Design review of a nanobody against a Replication protein A C-terminal domain-containing protein

The site posed a problem of holding on to a largely polar surface. On the target, a Replication protein A C-terminal domain-containing protein from a Deltaproteobacteria bacterium, it spanned helices and loops rich in glycine, threonine and lysine, with few large hydrophobic side chains to bury. The binder was a 115-residue nanobody. All structures and binding outcomes here were computed predictions, and none was measured.

Target sequence: MKPAEKPARKRVISRKTAGSTGSETVLGIIKKHKKGIDVSQLKAKTGFNDKKIRNIVHRASKQGKIKRIGRGLYVMA

Starting nanobody sequence: QVQLVESGGALVQPGGSLRLSCAASGFTLSSYTTRWYRQAPGKEREWVAGMYSEYGLISYEDSVKGRFTISRDDARNTVYLQMNSLKPEDTAVYYCNVFKDTDYWGQGTQVTVSS

Structure prediction before any mutation:
């Protein structure tokens, strides 16, 4: 079975996933990158502008939800 | 070649609804992140909604959350933006975007919300 098989859900997205915030989206992406991910990659993957990404990362870091490791990478805290 | 074609933009009264479509050719949408942006006159293009299939995430800009719904029809290789409870501030050119190592953009479709 390929990931996301049955494509299943032709056009319908689950109602319970109908709304992540920008912060939740960034955190969800960081969570999937156990070895870390930098701001440039987050910007490319989300499509958010630079200011939005930096504000989200700054706030999440201050709240202790993520931490910066070497080379400007972020991981879940 | 990859091509994205938006459609469905129209003039609609406040409180109305529209469904935008973005038909893709040259690759399969279900494998990639698909996003909607909009650009109002004199403003920068802004992100509206995203379907981040690699991560299993769907996200909306705060001002449209609860009113707009992104969805995808894999048989038609088309992504949609259902827009309900439209407001004059939603007036913009709406662009479909797909990210596959780089960004691919459609040409845009005009949505005008006015009495």
């Amino acid at each position: 079975m390929k990931p996301a098989e049955k494509p299943a859900r032709k056009r319908v997205i689950s109602r319970k996933t109908a709304g992540s915030t920008g912060s939740e989206t960034v955190l969800g992406i960081i969570k999937k990158h156990k070895k870390g991910i930098d701001v440039s990659q987050l910007k490319a993957k989300t499509g958010f502008n630079d200011k939005k990404i930096r504000n989200i990362v700054h706030r999440a870091s201050k709240q202790g939800k993520i931490k910066r490791i070497g080379r400007g990478l972020y991981v879940m805290a | 070649q990859v091509q994205l074609v938006e459609s469905g933009g129209a003039l609609v009264q406040p409180g109305g609804s529209l469904r935008l479509s973005c038909a893709a050719s040259g690759f399969t949408l279900s494998s990639y992140t698909t996003r909607w942006y909009r650009q109002a006159p004199g403003k920068e293009r802004e992100w509206v909604a995203g379907m981040y299939s690699e991560y299993g995430l769907i996200s909306y800009e705060d001002s449209v959350k609860g009113r707009f719904t992104i969805s995808r029809d894999d048989a038609r290789n088309t992504v949609y933006l259902q827009m309900n409870s439209l407001k004059p501030e939603d007036t913009a050119v709406y662009y479909c975007n797909v990210f596959k190592d780089t960004d691919y953009w459609g040409q845009g479709t005009q949505v005008t919300v006015s009495s």

Numbering runs sequentially along each chain rather than following an antibody scheme, and residues are the binder's unless assigned to the target. Each variant was compared with its parent, the best design at that point.

In the starting model, Y52, Y55, L57 and S59 of CDR2 met the target's helices, while the backbones of I58 and framework Y60 hydrogen-bonded to that of target loop residue S20. R35 of CDR1, framework Y37 and W47, and F99 of CDR3 gathered around the stretch from target A44 to F48.

Scoring Y52A with Y55K suggested far poorer binding. Y52 had packed against target T25 and T46 and hydrogen-bonded to the latter's backbone. Y55 had lain against target I29, K32, H33 and K45, with hydrogen bonds to the last two. With both rings gone, the binder could not be placed reliably, and neither substitution could be blamed alone.

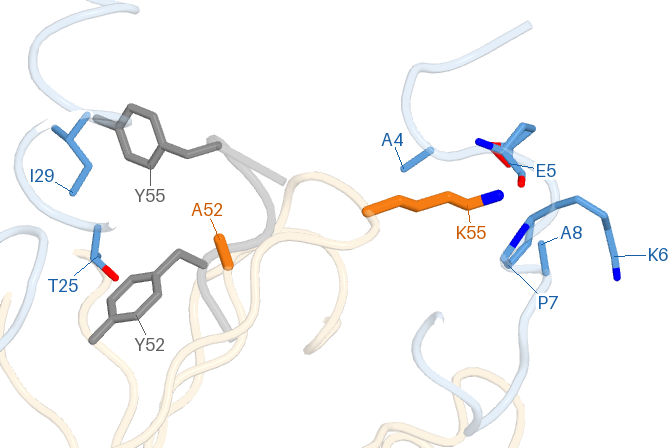
Y52A and Y55K laid onto the parent's pose near target T25, I29 and A4 to A8, with old side chains gray, new ones orange and target residues blue. Each close-up shows one of several predicted models, with close polar atoms joined by dashes; some don't hold up in repeat predictions, and the text doesn't count them.

T33S with Y55Q was predicted to reduce affinity sharply. T33, in CDR1, had only grazed target K45, whereas Y55 had made broad contact, and the variant had no dependable pose. Glutamine can form hydrogen bonds but lacks tyrosine's flat packing surface, which made Y55Q the likelier cause, though it was not isolated.

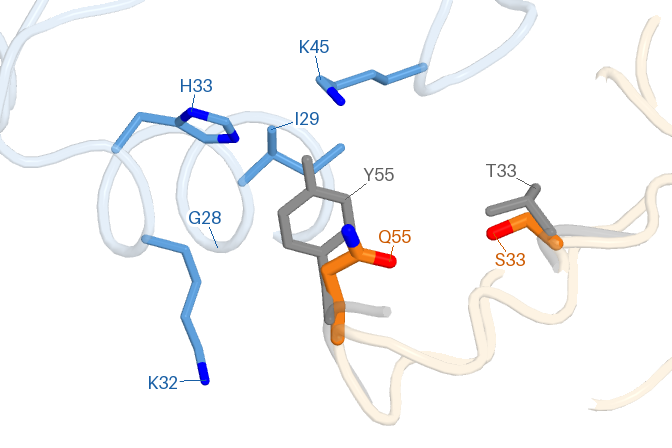
T33S and Y55Q laid onto the parent's pose beside target I29, K32, H33 and K45.

With Y52F alone, the modelled association seemed to deteriorate severely. Phenylalanine kept the ring that had met target T25 and T46 but lacked the hydroxyl, and the binding mode became uncertain. So large a response to one missing oxygen suggested that the hydrogen bond to the backbone of target T46 helped anchor CDR2.

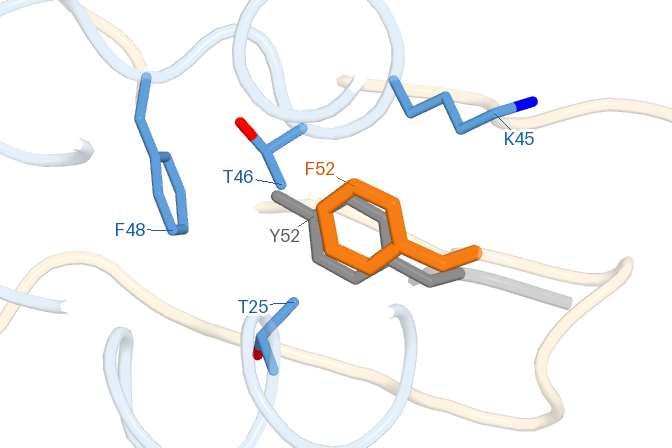
Y52F among target T25, K45, T46 and F48.

L57I moved predicted affinity up, and this variant became the parent. Isoleucine rested on target T25 and G28 as leucine had, while Y60 lost its contact with target A18. The contacts did not explain the gain. A side chain that branches nearer the backbone may have fitted better over the shallow surface that glycine leaves on a helix.

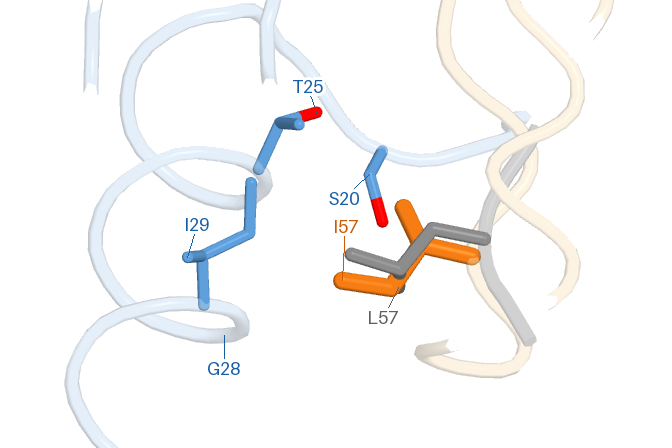
L57I beside target S20, T25, G28 and I29.

Following K100R, the target was expected to be bound about as well as by the parent. Neither lysine nor arginine at this CDR3 position made lasting contact with the target, and the charge was unchanged. Lysine stayed.

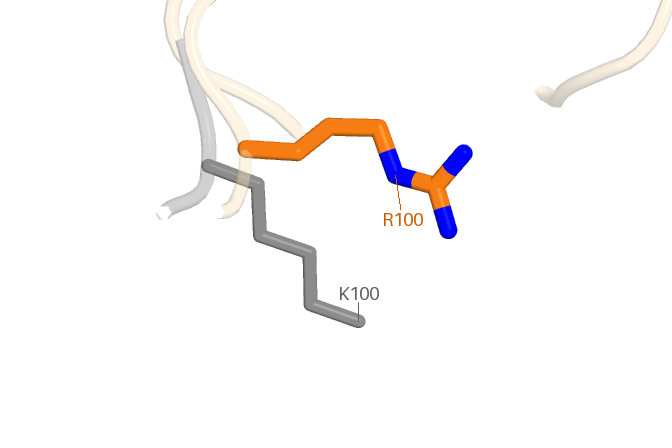
K100R, with no target residue near enough to draw.

Y52H was a large predicted setback. Tyrosine's contacts with target T25 and T46 gave way to a complex that could not be modelled with confidence. Histidine is aromatic and can donate a hydrogen bond, but it was probably too short to reach the target backbone as the hydroxyl had.

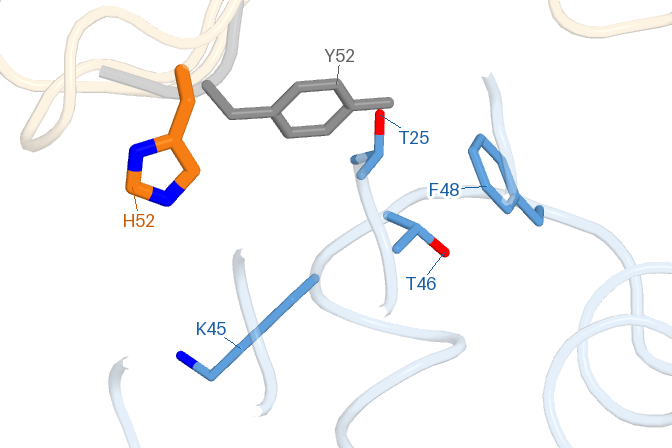
Y52H laid onto the parent's pose near target T25, K45, T46 and F48.

The prediction for I57T pointed to much weaker binding. Isoleucine had covered target T25 and G28, and with threonine no settled pose emerged. Both residues branch at the beta carbon, so branching alone was apparently insufficient. The position seemed to need the nonpolar bulk shared by leucine and isoleucine.

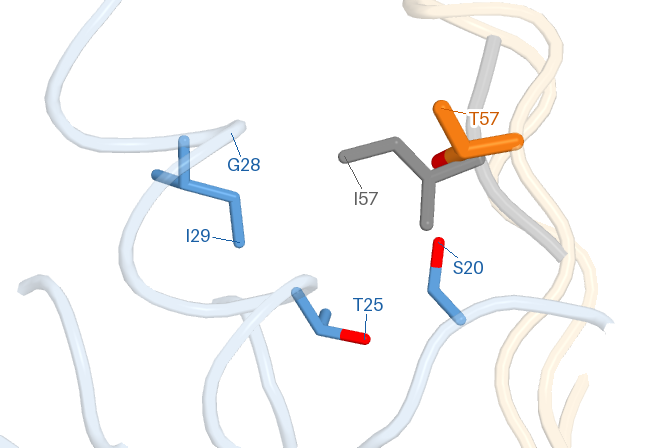
I57T laid onto the parent's pose beside target S20, T25, G28 and I29.

S59L was predicted to lower affinity greatly. In the parent, serine sat against target S20 and hydrogen-bonded to target T25, while leucine left the binder's placement in doubt. It removed the hydroxyl and added bulk, which may have crowded the target loop where it paired with the neighbouring binder backbone.

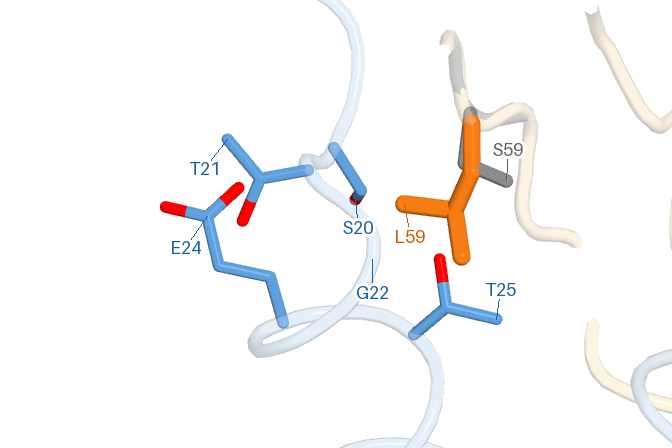
S59L laid onto the parent's pose near target S20, T21, G22, E24 and T25.

With Y52H and S59I together, computed binding fell steeply. The pair removed the hydroxyls that had bonded to target T46 and T25, respectively, and no trustworthy pose remained. Since Y52H had been very damaging alone, this variant said little about isoleucine at position 59.

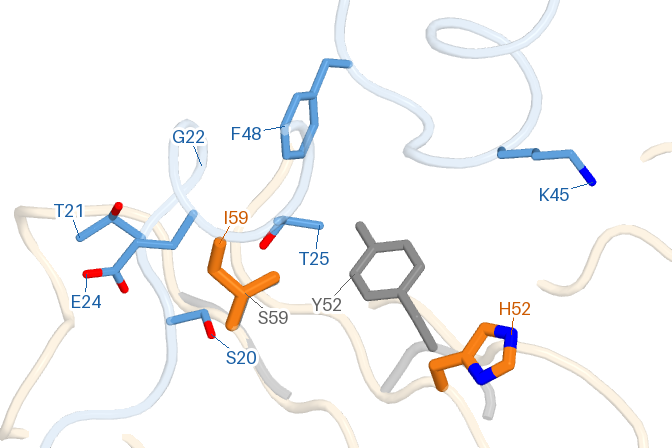
Y52H and S59I laid onto the parent's pose near target S20, G22, T25, K45 and F48.

R35K moved predicted affinity down. Arginine had packed along target T46 and G47 and hydrogen-bonded to the backbone of the former, whereas lysine only brushed both. S59 gained hydrogen bonds to the backbone of target S20 and T21 and packing against target T25, without making up the loss. Because the charge was kept, arginine's reach and flat guanidinium group seemed to be what mattered.

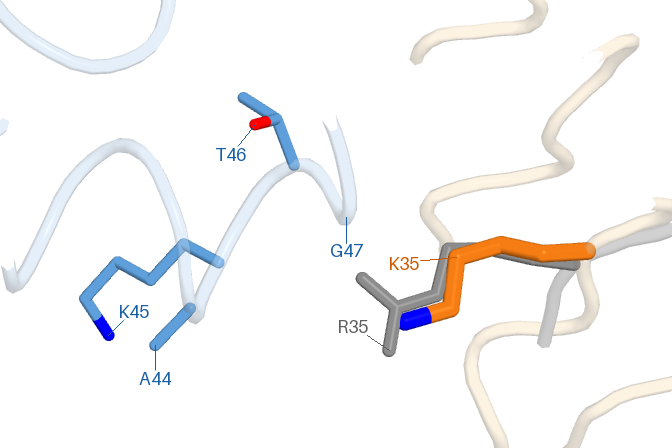
R35K beside target A44, K45, T46 and G47.

Following Y52I and F99L, the target was expected to be bound far worse than by the parent. Aliphatic side chains replaced the tyrosine at target T25 and T46 and the phenylalanine at target A44, and the model could not settle on an interface. Earlier results at position 52 offered a sufficient explanation, leaving the effect of F99L unknown.

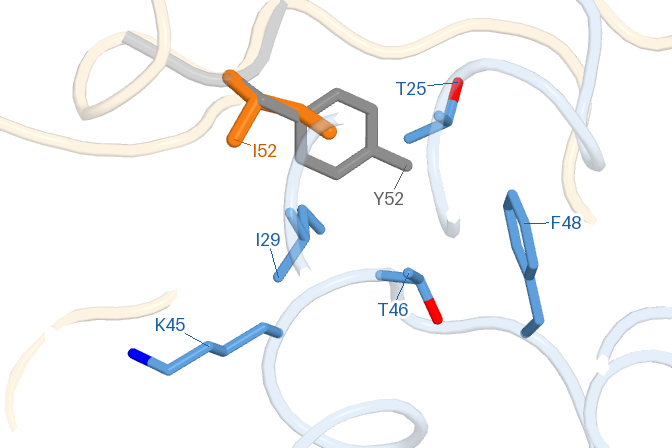
Y52I laid onto the parent's pose among target T25, I29, K45, T46 and F48.

Y52G amounted to a severe setback in predicted binding. Glycine offered neither the ring nor the hydroxyl that had engaged target T25 and T46, and it may also have loosened CDR2. No reliable pose was found.

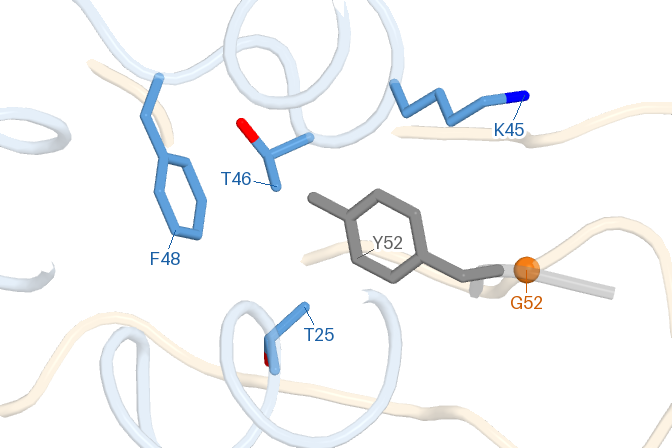
Y52G laid onto the parent's pose near target T25, K45, T46 and F48.

Scoring I57D suggested much poorer binding. Isoleucine's contact with target T25 and G28 was exchanged for an ill-defined interface. Burying a carboxylate without a compensating partner is costly, and the result agreed with I57T in suggesting that this patch needed a hydrophobic cover.

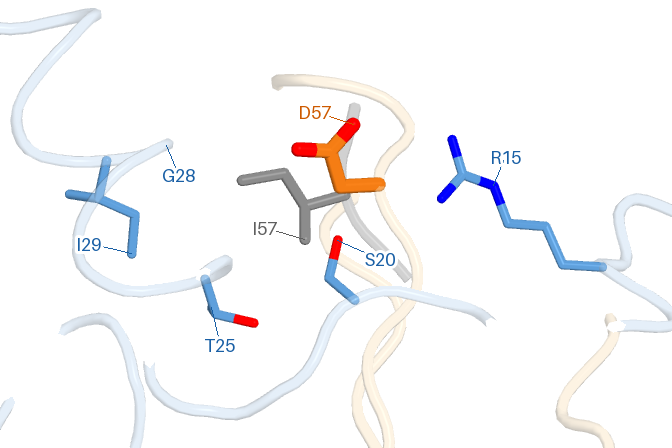
I57D laid onto the parent's pose near target R15, S20, T25, G28 and I29.

T34L with F99Y was predicted to enhance affinity, and both joined L57I in the parent. Position 34, in CDR1, had no persistent target contact before or after, and Y99 leaned on target A44 as phenylalanine had. The contacts therefore left the gain unexplained. Leucine might have steadied the fold beside R35, or the added hydroxyl might have suited the polar surroundings, but neither substitution was tested alone.

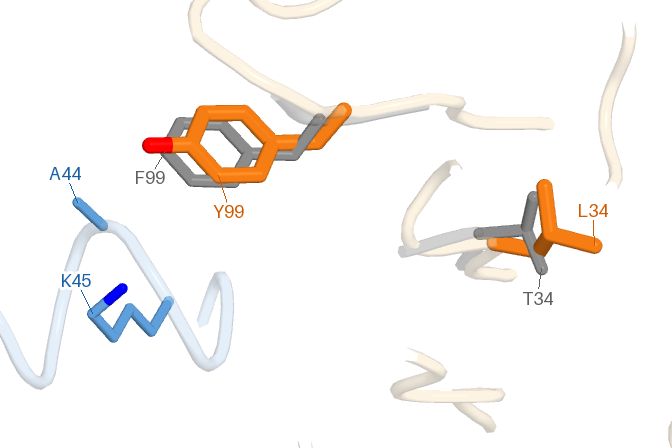
T34L and F99Y with target A44 and K45.

With K100R, tried again on this parent, the modelled association seemed to hold. Once more neither side chain engaged the target steadily, and the substitution was not kept.

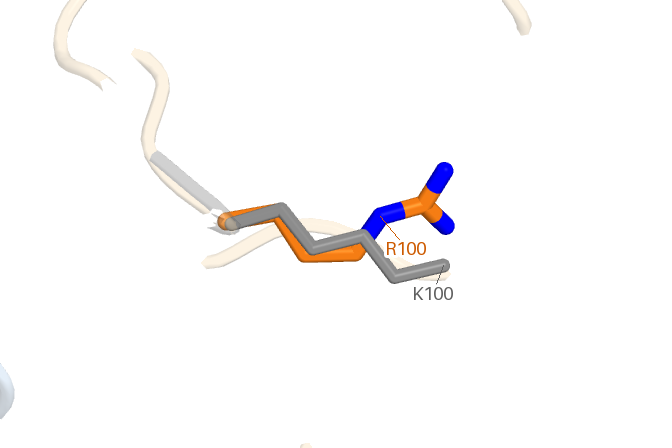
K100R, with no target residue within drawing range.

I58M left predicted affinity about level. The main-chain hydrogen bond from this CDR2 position to target S20 persisted, as it could without a particular side chain. Methionine also reached target S14, and S59 gained hydrogen bonds to the backbone of target S20 and T21. These extra contacts brought no clear benefit, so isoleucine stayed.

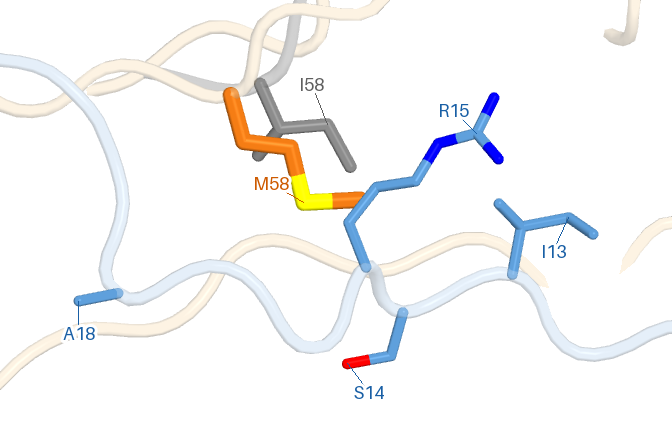
I58M near target I13, S14, R15 and A18.

Following S59G, the target was expected to be bound better, and the variant became the parent. Serine had packed against target S20 and hydrogen-bonded to target T25, while glycine scarcely met either. That hydrogen bond was thus dispensable in the model. Read alongside S59L, the result suggested that space mattered more, with glycine perhaps letting the target loop settle against the binder's backbone.

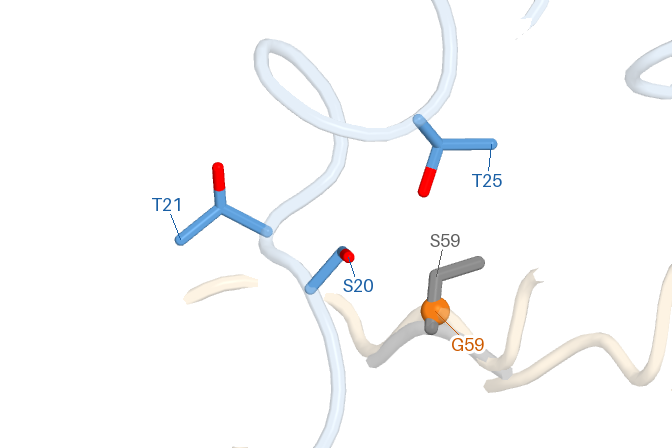
S59G beside target S20, T21 and T25.

R35T was a major predicted setback. In this parent, arginine hydrogen-bonded to the backbone of target A44 and T46 and lay against target T46 and G47. Threonine kept only a glancing contact with target T46, and Y99 lost target A44. Framework K65 gained contact with target G19 and a salt bridge to target E24, which did not compensate. As with lysine, the replacement seemed unable to supply arginine's reach and hydrogen bonds.

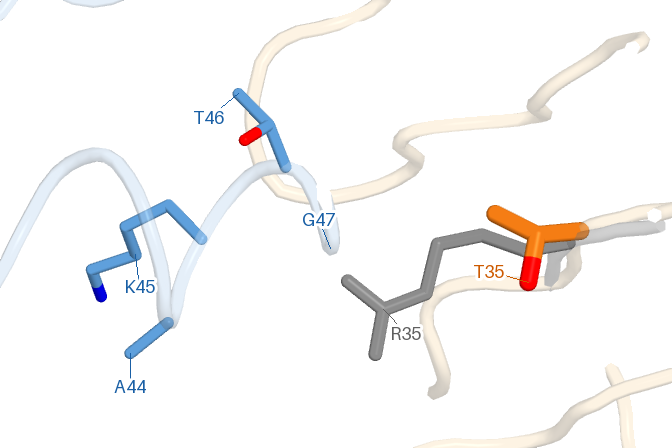
R35T beside target A44, K45, T46 and G47.

Scoring I58V suggested essentially unchanged binding. Valine preserved the backbone pairing with target S20, although R35 lost its hydrogen bond to target A44. Like I58M, this suggested that position 58 worked mainly through its backbone. The parent was retained.

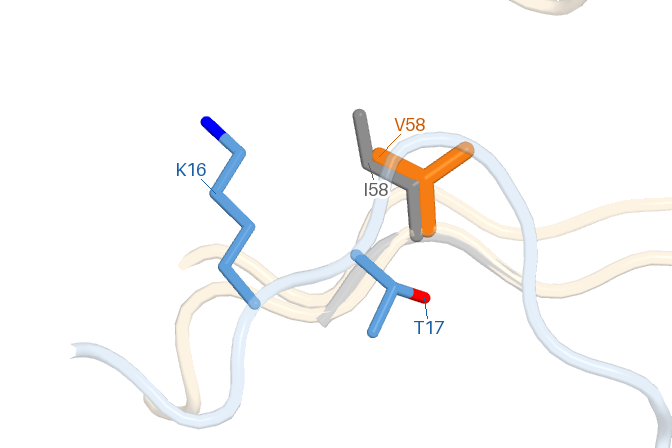
I58V near target K16 and T17.

The best design overall carried T34L, L57I, S59G and F99Y. It was predicted to bind far better than the starting nanobody, and its interface was modelled with confidence.

Final nanobody sequence: QVQLVESGGALVQPGGSLRLSCAASGFTLSSYTLRWYRQAPGKEREWVAGMYSEYGIIGYEDSVKGRFTISRDDARNTVYLQMNSLKPEDTAVYYCNVYKDTDYWGQGTQVTVSS

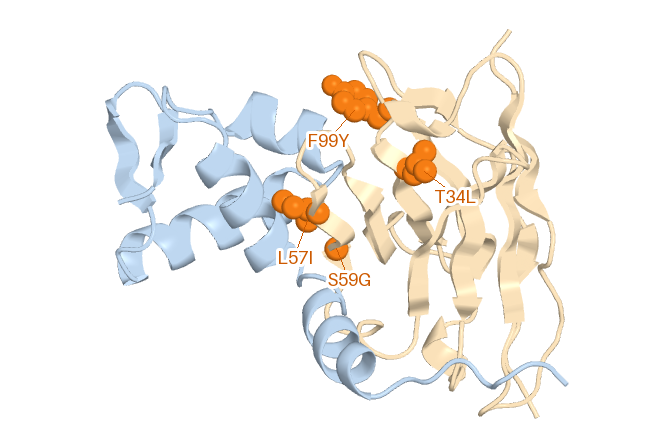
The whole final complex, with the target pale blue, the binder pale orange and the side chains that differ from the start as orange spheres.

The predictions favored a binder that hydrogen-bonded to this target's exposed backbone. The clearest requirements were arginine at 35, reaching target A44 and T46, and tyrosine at 52, with its hydroxyl on target T46. Even conservative replacements at these positions lowered predicted affinity. Y55, spanning target I29, K32, H33 and K45, also looked worth preserving, though it was changed only in double substitutions. Y37, W47, Y60, K65 and E54, which formed a salt bridge with target K45, contributed to the final interface but were never varied.

Around those anchors, the predictions favored a hydrophobic side chain at 57, isoleucine over leucine, and minimal bulk at 59, glycine over serine. L34 and Y99 were favored as a pair. Position 58 accepted methionine or valine with its backbone still paired to target S20, and position 100 accepted lysine or arginine. The changes to avoid, on this evidence, were shortening R35, replacing Y52, putting a polar or charged residue at 57, and filling position 59 with a bulky side chain.